Designing a nanobody against a DUF4296 domain-containing protein

How does a binder cover a greasy surface while satisfying the polar groups scattered through it? The target, a DUF4296 domain-containing protein from Flavobterium, offers a mostly helical site where aliphatic and aromatic side chains mingle with amides and charges. Burying the nonpolar groups is generally favorable, but a polar group stripped of water needs a new partner.

Target sequence: MKKIVVLFIFTLLACSENPVKKPKNLLDEETMENILFDVAVLQAAQANSPQILQNNNINHKDYIYKKYKIDSVTFHENNKYYAGDVRKFKHLHKRILERLEKLQQAK

Starting nanobody: EVQLVESGGGLVQPGGSLTLSCAASGFTLSDLEMAWYRQAPGKKRELVAYINDVGITIYMKSVKGRFTISRDNAKNSVYLQMNSLRAEDTAVYYCAAIYPGSREFYWGQGTLVTVSS

Predicted structure:
Amino acid sequence: MKKIVVLFIFTLLACSENPVKKPKNLLDEETMENILFDVAVLQAAQANSPQILQNNNINHKDYIYKKYKIDSVTFHENNKYYAGDVRKFKHLHKRILERLEKLQQAK
Amino acid sequence: EVQLVESGGGLVQPGGSLTLSCAASGFTLSDLEMAWYRQAPGKKRELVAYINDVGITIYMKSVKGRFTISRDNAKNSVYLQMNSLRAEDTAVYYCAAIYPGSREFYWGQGTLVTVSS
Repeated sequence: MKKIVVLFIFTLLACSENPVKKPKNLLDEETMENILFDVAVLQAAQANSPQILQNNNINHKDYIYKKYKIDSVTFHENNKYYAGDVRKFKHLHKRILERLEKLQQAK
Repeated sequence: EVQLVESGGGLVQPGGSLTLSCAASGFTLSDLEMAWYRQAPGKKRELVAYINDVGITIYMKSVKGRFTISRDNAKNSVYLQMNSLRAEDTAVYYCAAIYPGSREFYWGQGTLVTVSS
């Protein structure tokens, strides 16, 4: 009975680990959140007024990579890593939505 | 002293135009995201237009094509050009500076725009 209970607790802890391999250049959570928020804003701007990007000569990937000093490999690996961590992904997604809502209806 | 000061509000007829200005003193706008918000009587404050540090913009649906947000980092200022004004555009307009990470907002005191025939 006691050994079975200890085994169940151990298996629950193991289920919380991210199955995705850690990136070589792991970005901290705040940096990743800022990147994903900026991506969301760029996507909204593209949908809102496609002409804005033409007028400002902005490439979405170029802007993000230059601003955060990362390359496409670093971004892709971190995006997969954070998306594979259920608790961090949920937390990041919630914070990004809160920031977008704040931007829409700030008081 | 750190301030955001809006100006350019007033009374205008439907179909008219106004340019709102927002000037910062005591701090620099060039690295900040900027936005115009408005609040009509009895309504929630709502985003009108947003511009980031490199000039990427978002507009609320009802003002898209009529309003233009712009920034002049050399003058430490942000503008809202409002064309084809309608009665429903009547509100107090607020300039906001959004610090990097988009977690903190700094507000001006507002400027009143009244669109009435």

All structures and binding effects here are computed rather than measured, and may be mistaken. Residues are numbered sequentially along each chain, not by an antibody scheme. Target residues are always marked as such, and the rest belong to the nanobody. Each variant is made from, and compared with, the best design so far, called the incumbent.

1. Is predicted binding to the target enhanced by the Y59L and S102D variant? Result: No, it is essentially unaltered. In CDR2, Y59 hydrogen-bonds to target N48 through its backbone, and leucine keeps that bond, which probably explains why the ring can go. In CDR3, S102 rests against target F37, whereas aspartate finds no lasting partner. That contact appears to be worth little, although the swaps could offset each other. The starting design remains the incumbent.

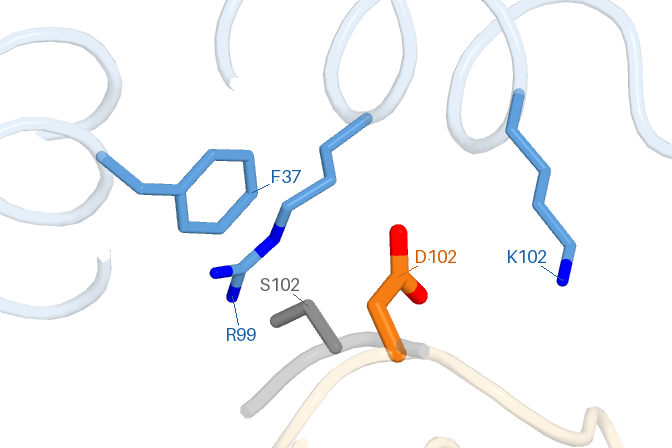
S102D is shown with target F37, R99 and K102, with the old side chain in gray, the new one in orange and target residues in blue. Each close-up shows one of several predicted models, with close polar atoms joined by dashes; the text follows the consensus of the predictions, so the two can differ.

2. Does pairing E33H with S102Q improve predicted binding, or is it a liability? Result: It's a liability. E33 in CDR1 lies near the similarly charged target D38, and S102 leans on target F37. Removing an acid might be expected to ease repulsion, but the variant cannot be placed reliably on the target. The contacts therefore offer no explanation, and neither swap can be blamed alone. Both are dropped.

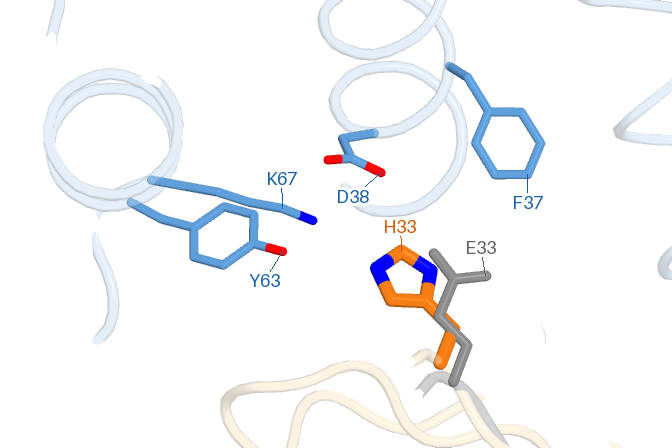
E33H is shown with target F37, D38, Y63 and K67.

3. Is the target predicted to be bound less tightly after I58S? Result: Yes, less tightly. The nanobody's I58, in CDR2, lies across target A44, A45 and N48. Alanines leave a shallow, nonpolar stretch of helix that a branched hydrocarbon can cover well. Serine is probably too short and polar for the job, though the variant yields no dependable arrangement to inspect. Isoleucine stays.

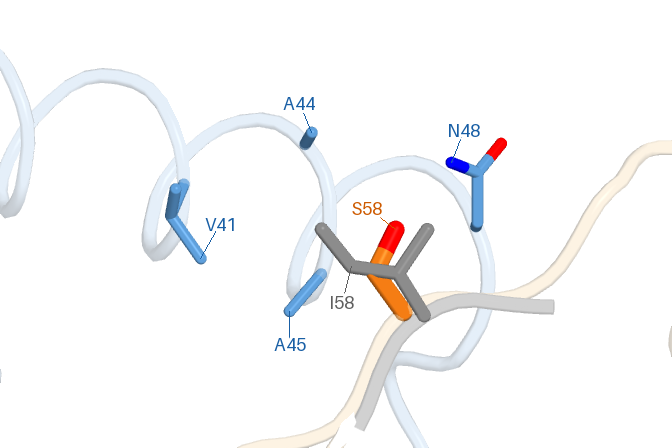
I58S appears beside target V41, A44, A45 and N48.

4. How does F105Y rate in the prediction: helps, hurts, or neutral? Result: It helps. F105 in CDR3 sits against target K102 and A106. Tyrosine preserves that packing and adds a hydrogen bond to the backbone of target L103. The likely benefit is a hydroxyl that finds a partner while the ring keeps its seat. Elsewhere, R103 is no longer close to the like charge of target R99, which may also contribute. This variant becomes the incumbent.

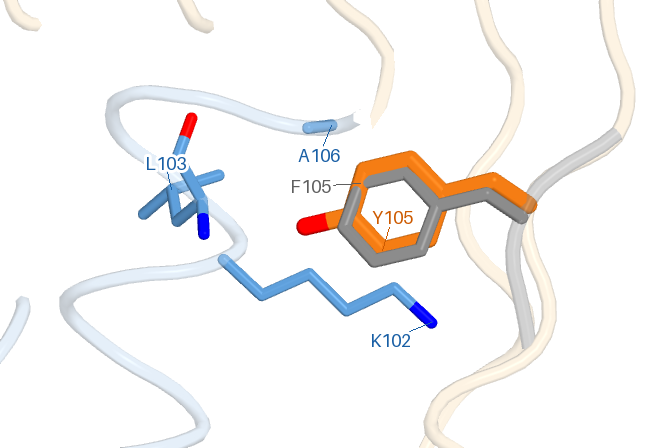
F105Y is shown with target K102, L103 and A106.

5. Does modelled binding survive D53V intact? Result: No, it weakens sharply. D53 in CDR2 forms a hydrogen bond with target Y63. Valine's side chain cannot make such a bond, and no trustworthy complex emerges for the variant. The inference is that this spot needs a polar partner for the tyrosine more than it needs extra hydrocarbon. The incumbent keeps D53.

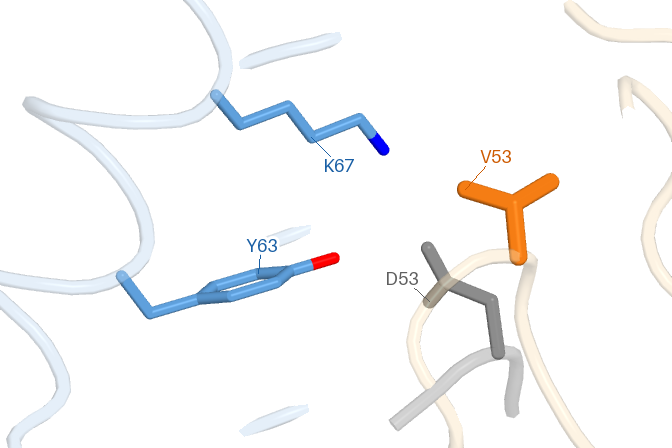
D53V is drawn alongside target Y63 and K67.

6. Is computed binding enhanced by the G55Q and Y105W variant? Result: No, it is greatly diminished. G55 in CDR2 only grazes target N56, while Y105 lies against target K102 and A106 and bonds to the backbone of target L103. Tryptophan removes the hydroxyl and enlarges the ring, and glutamine adds a long polar side chain where there was none. Either could be disruptive, and the variant's position on the target is too uncertain to say which. Neither is kept.

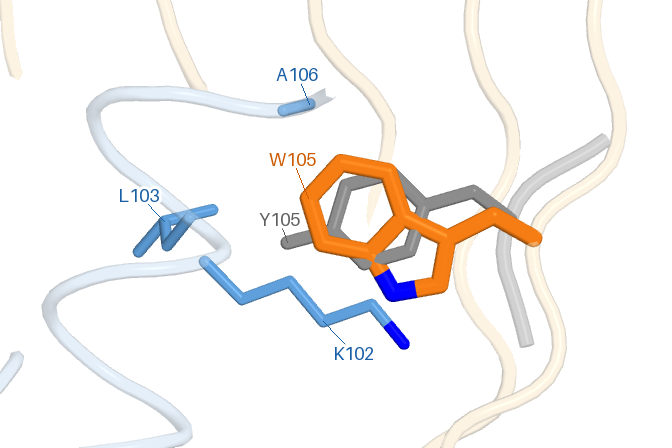
Y105W appears with target K102, L103 and A106.

7. Does D53E improve expected binding, or is it a liability? Result: Neither; it's neutral. Glutamate retains the hydrogen bond to target Y63, and its longer side chain also nestles against that tyrosine and forms a salt bridge with target K67. The additions bring no net gain, perhaps because ordering a flexible chain and pulling charges away from water both have a cost. The incumbent is unchanged.

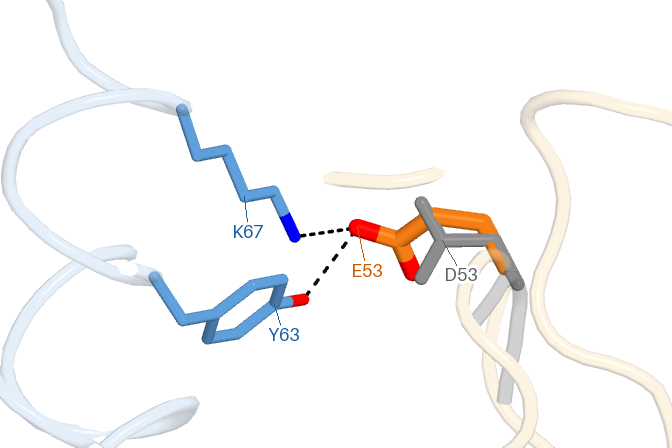
D53E is shown with target Y63 and K67.

8. Will the target be bound less tightly after S102G, according to the prediction? Result: No, more tightly. In the incumbent, S102 has no persistent contact with the target, and glycine merely brushes target R99 and K102. Meanwhile, D53 gains a salt bridge to target K67. Such light local contact hardly explains the gain, but glycine allows backbone angles that other residues resist and may let CDR3 settle more comfortably. S102G joins F105Y in the incumbent.

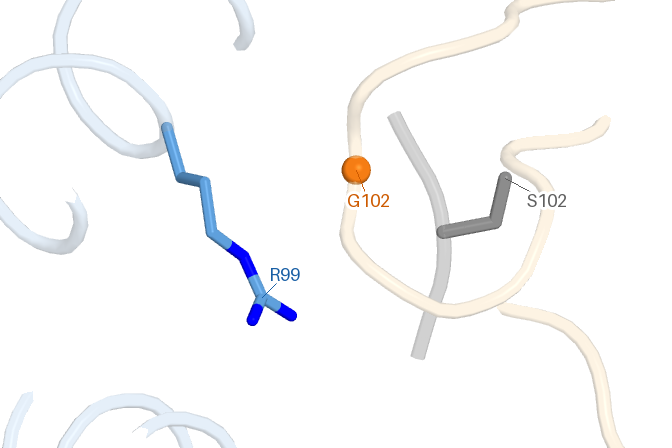
S102G is drawn with target R99.

9. How does I56W rate for predicted binding: helps, hurts, or neutral? Result: It hurts. I56 in CDR2 fits among target L42, L53, I58 and Y63, a largely hydrophobic cluster. Tryptophan keeps target L42 and I58 but trades the others for target I52 and H60. Charges rearrange too: E33 replaces D53 as the partner of target K67, and R103 pairs with target E30 while nearing the like charge of target R99. The bulky ring probably shifts the whole fit, and isoleucine is retained.

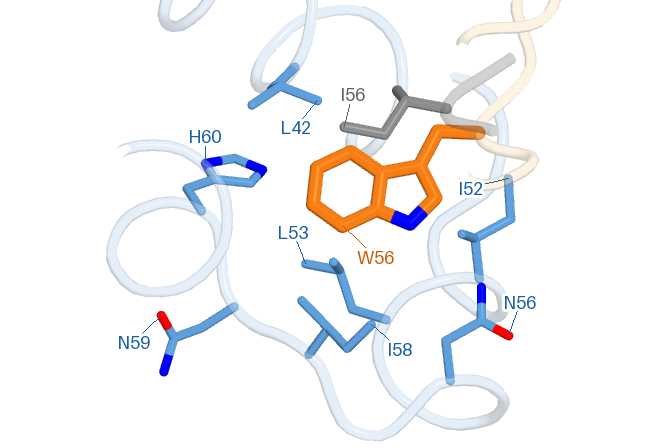
I56W is shown among target L42, I52, L53, N56, I58, N59 and H60.

10. With G102 now in place, does computed binding survive D53E intact? Result: Yes, intact, with no clear gain. Aspartate here already makes both the hydrogen bond to target Y63 and the salt bridge to target K67, and glutamate reproduces them. Set beside D53V, this suggests that the carboxylate matters more than the length of the chain carrying it. D53 stays.

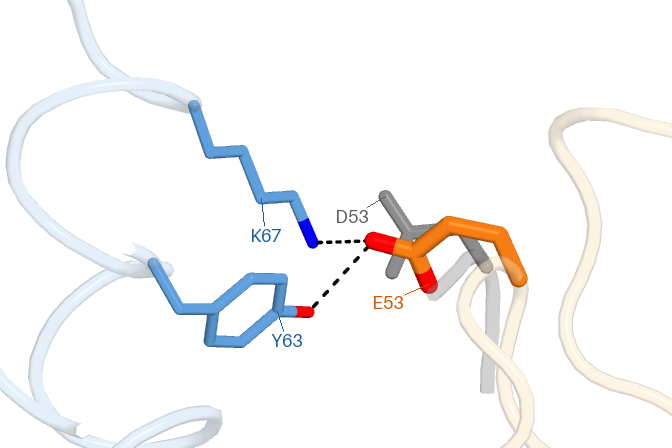
D53E appears beside target Y63 and K67.

11. Is modelled binding enhanced by the L29I and V54I variant? Result: No, it is essentially unaltered. Position 29 in CDR1 makes no sustained contact as either leucine or isoleucine. In CDR2, isoleucine at 54 leans on target Y63 just as valine does. The nanobody's I58 picks up contact with target N48, without evident benefit. Both swaps conserve hydrophobic character, and neither is carried forward.

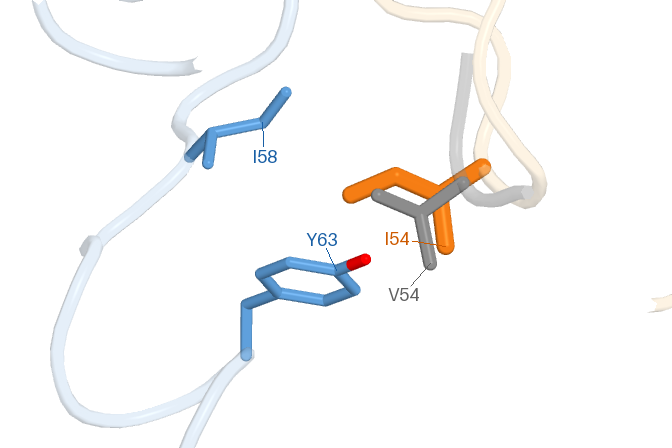
V54I is shown with target I58 and Y63.

12. Does V54I with E104D improve predicted binding, or is it a liability? Result: Neither; the pair is neutral. This time I54 reaches target I58 as well as target Y63. In CDR3, E104 only skims target K102, and the shorter aspartate loses that touch. Both changes in contact appear peripheral, although a small gain and a small loss could be cancelling. The incumbent stands.

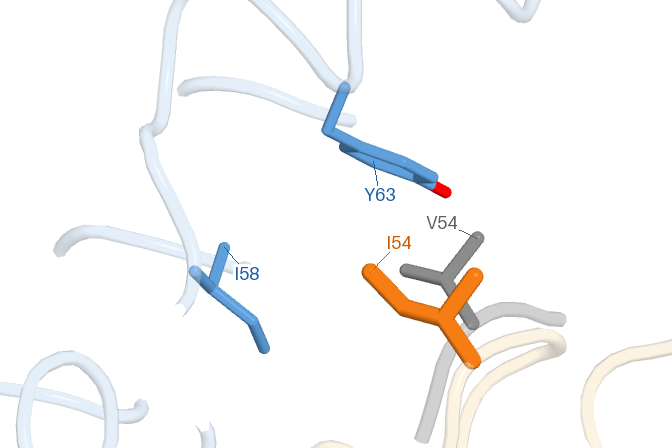
V54I is drawn alongside target I58 and Y63.

13. Is the target expected to be bound less tightly after G102P? Result: Yes, much less tightly. Glycine's faint contacts with target R99 and K102 disappear. Next door, R103 leaves the vicinity of target R95 and comes up against target R99, another positive charge. Proline's ring restricts the backbone, so it plausibly forces an awkward shape on CDR3, in keeping with the benefit of glycine here. G102 is retained.

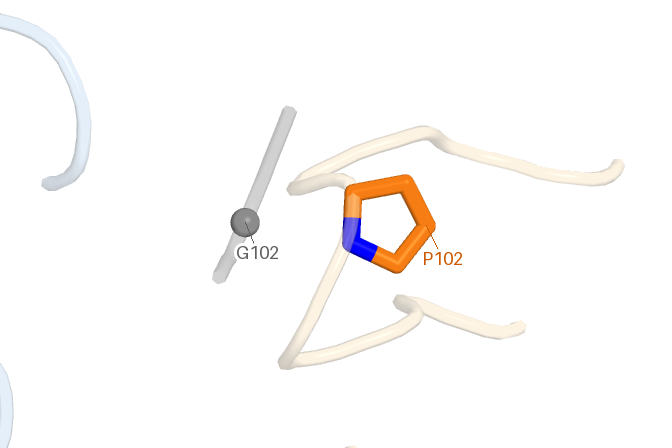
G102P is shown with the old binder laid onto the new pose and no target residue near enough to draw.

14. How does Y105F rate in the prediction: helps, hurts, or neutral? Result: It hurts badly. Tyrosine rests on target K102 and hydrogen-bonds to the backbone of target L103. Phenylalanine still touches both residues but cannot make the bond. Because the side chains differ only by a hydroxyl, and the opposite swap helps in variant 4, that hydrogen bond is the most likely source of tyrosine's advantage. Y105 stays.

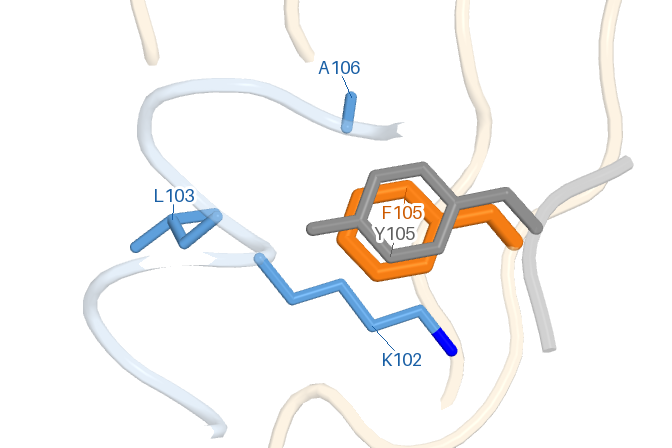
Y105F appears with target K102, L103 and A106.

15. Does predicted binding survive Y50N intact? Result: No, it weakens greatly. Y50 in CDR2 lies against target V41 and L103, hydrophobic residues that are far apart in sequence but brought together by the fold. A broad aromatic ring can cover both, whereas a small polar amide probably cannot. No reliable placement is obtained for the variant, so this reading rests on the old contacts. The incumbent keeps Y50.

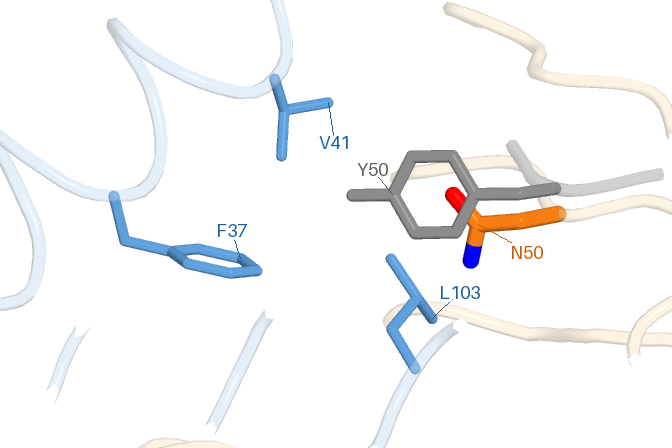
Y50N is shown with target F37, V41 and L103.

16. Is computed binding enhanced by the N52M and G55Y variant? Result: Yes, greatly enhanced. In CDR2, N52 hydrogen-bonds to target Y63, while methionine instead lies along target D38 and V41. G55 scarcely reaches target N56, while tyrosine settles against target N56 and I58. The added packing apparently outweighs the loss of D53's salt bridge to target K67 and V54's contact with target Y63. Neither swap can be credited alone, and both enter the incumbent.

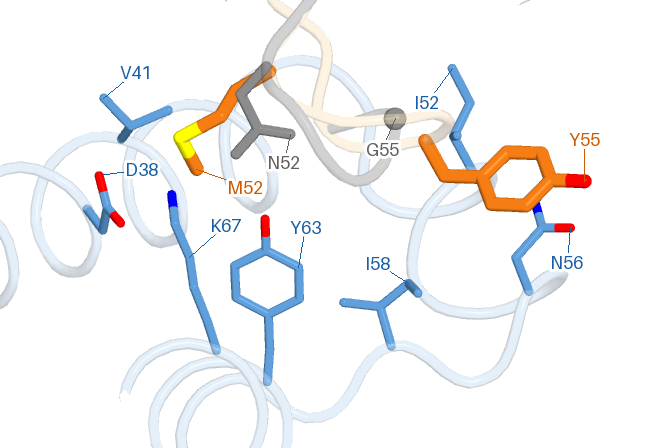
N52M and G55Y are shown among target D38, V41, I52, N56, I58, Y63 and K67.

17. Does S30I improve modelled binding, or is it a liability? Result: Neither; it's neutral. Position 30 in CDR1 has no regular partner on the target before or after the swap. A hydrophobic side chain generally pays off when binding buries it, and this one seems to have nothing to lie against. Serine remains.

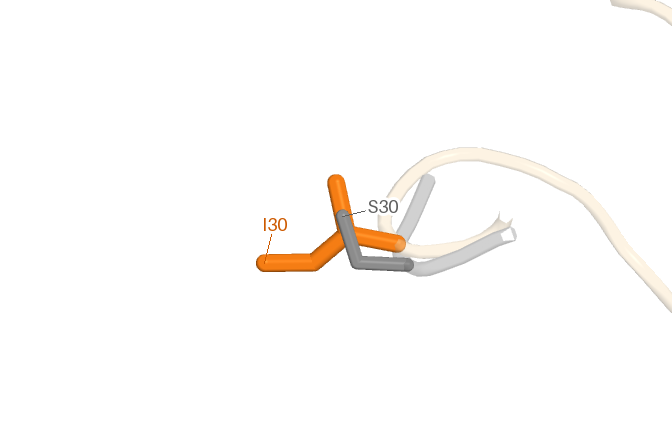
S30I is shown with no target residue close enough to be drawn.

18. Is the target predicted to be bound less tightly after Y55R and Y105F? Result: Yes, far less tightly. Arginine gives up Y55's packing against target N56 and I58, making only a backbone hydrogen bond to target N56. Phenylalanine again forfeits the bond to the backbone of target L103. M52 also loses target D38, although V54 and I56 gain some packing. Since Y105F alone is very damaging in variant 14, the share due to Y55R is unknown. Both are discarded.

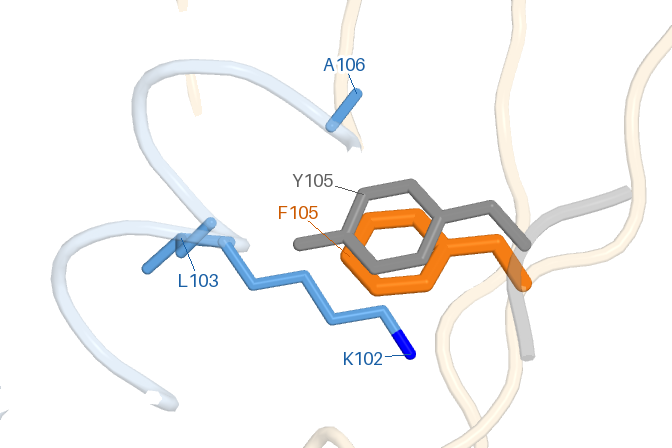
Y105F is drawn alongside target K102, L103 and A106.

19. How does I56T rate for expected binding: helps, hurts, or neutral? Result: It hurts severely. I56 now contacts target L42 and Y63, and the smaller, more polar threonine reaches only target L42. D53 also loses its hydrogen bond to target Y63. New salt bridges, from E33 to target K67 and from R103 to target E30, do not make up the difference. Together with I56W, this suggests a niche sized for a medium hydrophobic side chain. I56 stays.

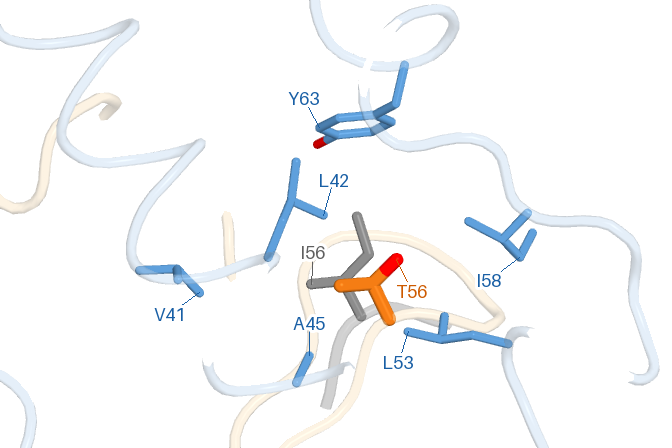
I56T is shown among target V41, L42, A45, L53, I58 and Y63.

The best design overall is variant 16, which carries N52M, G55Y, S102G and F105Y. It is predicted to bind far better than the starting nanobody, and its interface is modelled with confidence.

Final nanobody: EVQLVESGGGLVQPGGSLTLSCAASGFTLSDLEMAWYRQAPGKKRELVAYIMDVYITIYMKSVKGRFTISRDNAKNSVYLQMNSLRAEDTAVYYCAAIYPGGREYYWGQGTLVTVSS

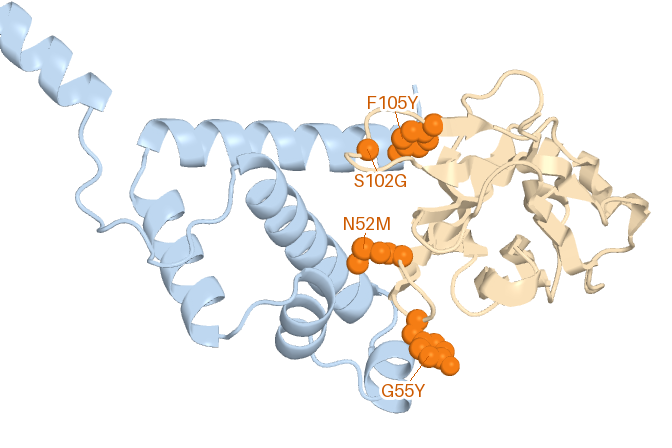
The whole final complex is shown with the target in pale blue, the binder in pale orange and the side chains that differ from the start as orange spheres.

What does this target want from a binder? The predictions favor a CDR2 that covers its nonpolar helical surface closely: an aromatic ring at 50 over target V41 and L103, isoleucine at 56 against target L42 and Y63, and isoleucine at 58 across target A44 and A45. They favor methionine at 52 and tyrosine at 55 as a pair, and an acid of either length at 53 to hydrogen-bond with target Y63. In CDR3, they favor flexible glycine at 102 and tyrosine at 105, whose hydroxyl can reach the backbone of target L103. Framework residues Y37, L47, K64 and W107 also make contact, though no variant tests them.

The predictions argue against small polar residues at 50, 56 and 58, tryptophan at 56, valine at 53, proline at 102 and removal of the hydroxyl at 105. They show no reward for hydrophobic swaps at 29 and 30, which lie off the interface, and extra salt bridges are an unreliable guide. On this site, they favor well-fitted packing supported by hydrogen bonds to target Y63 and the backbone of target L103.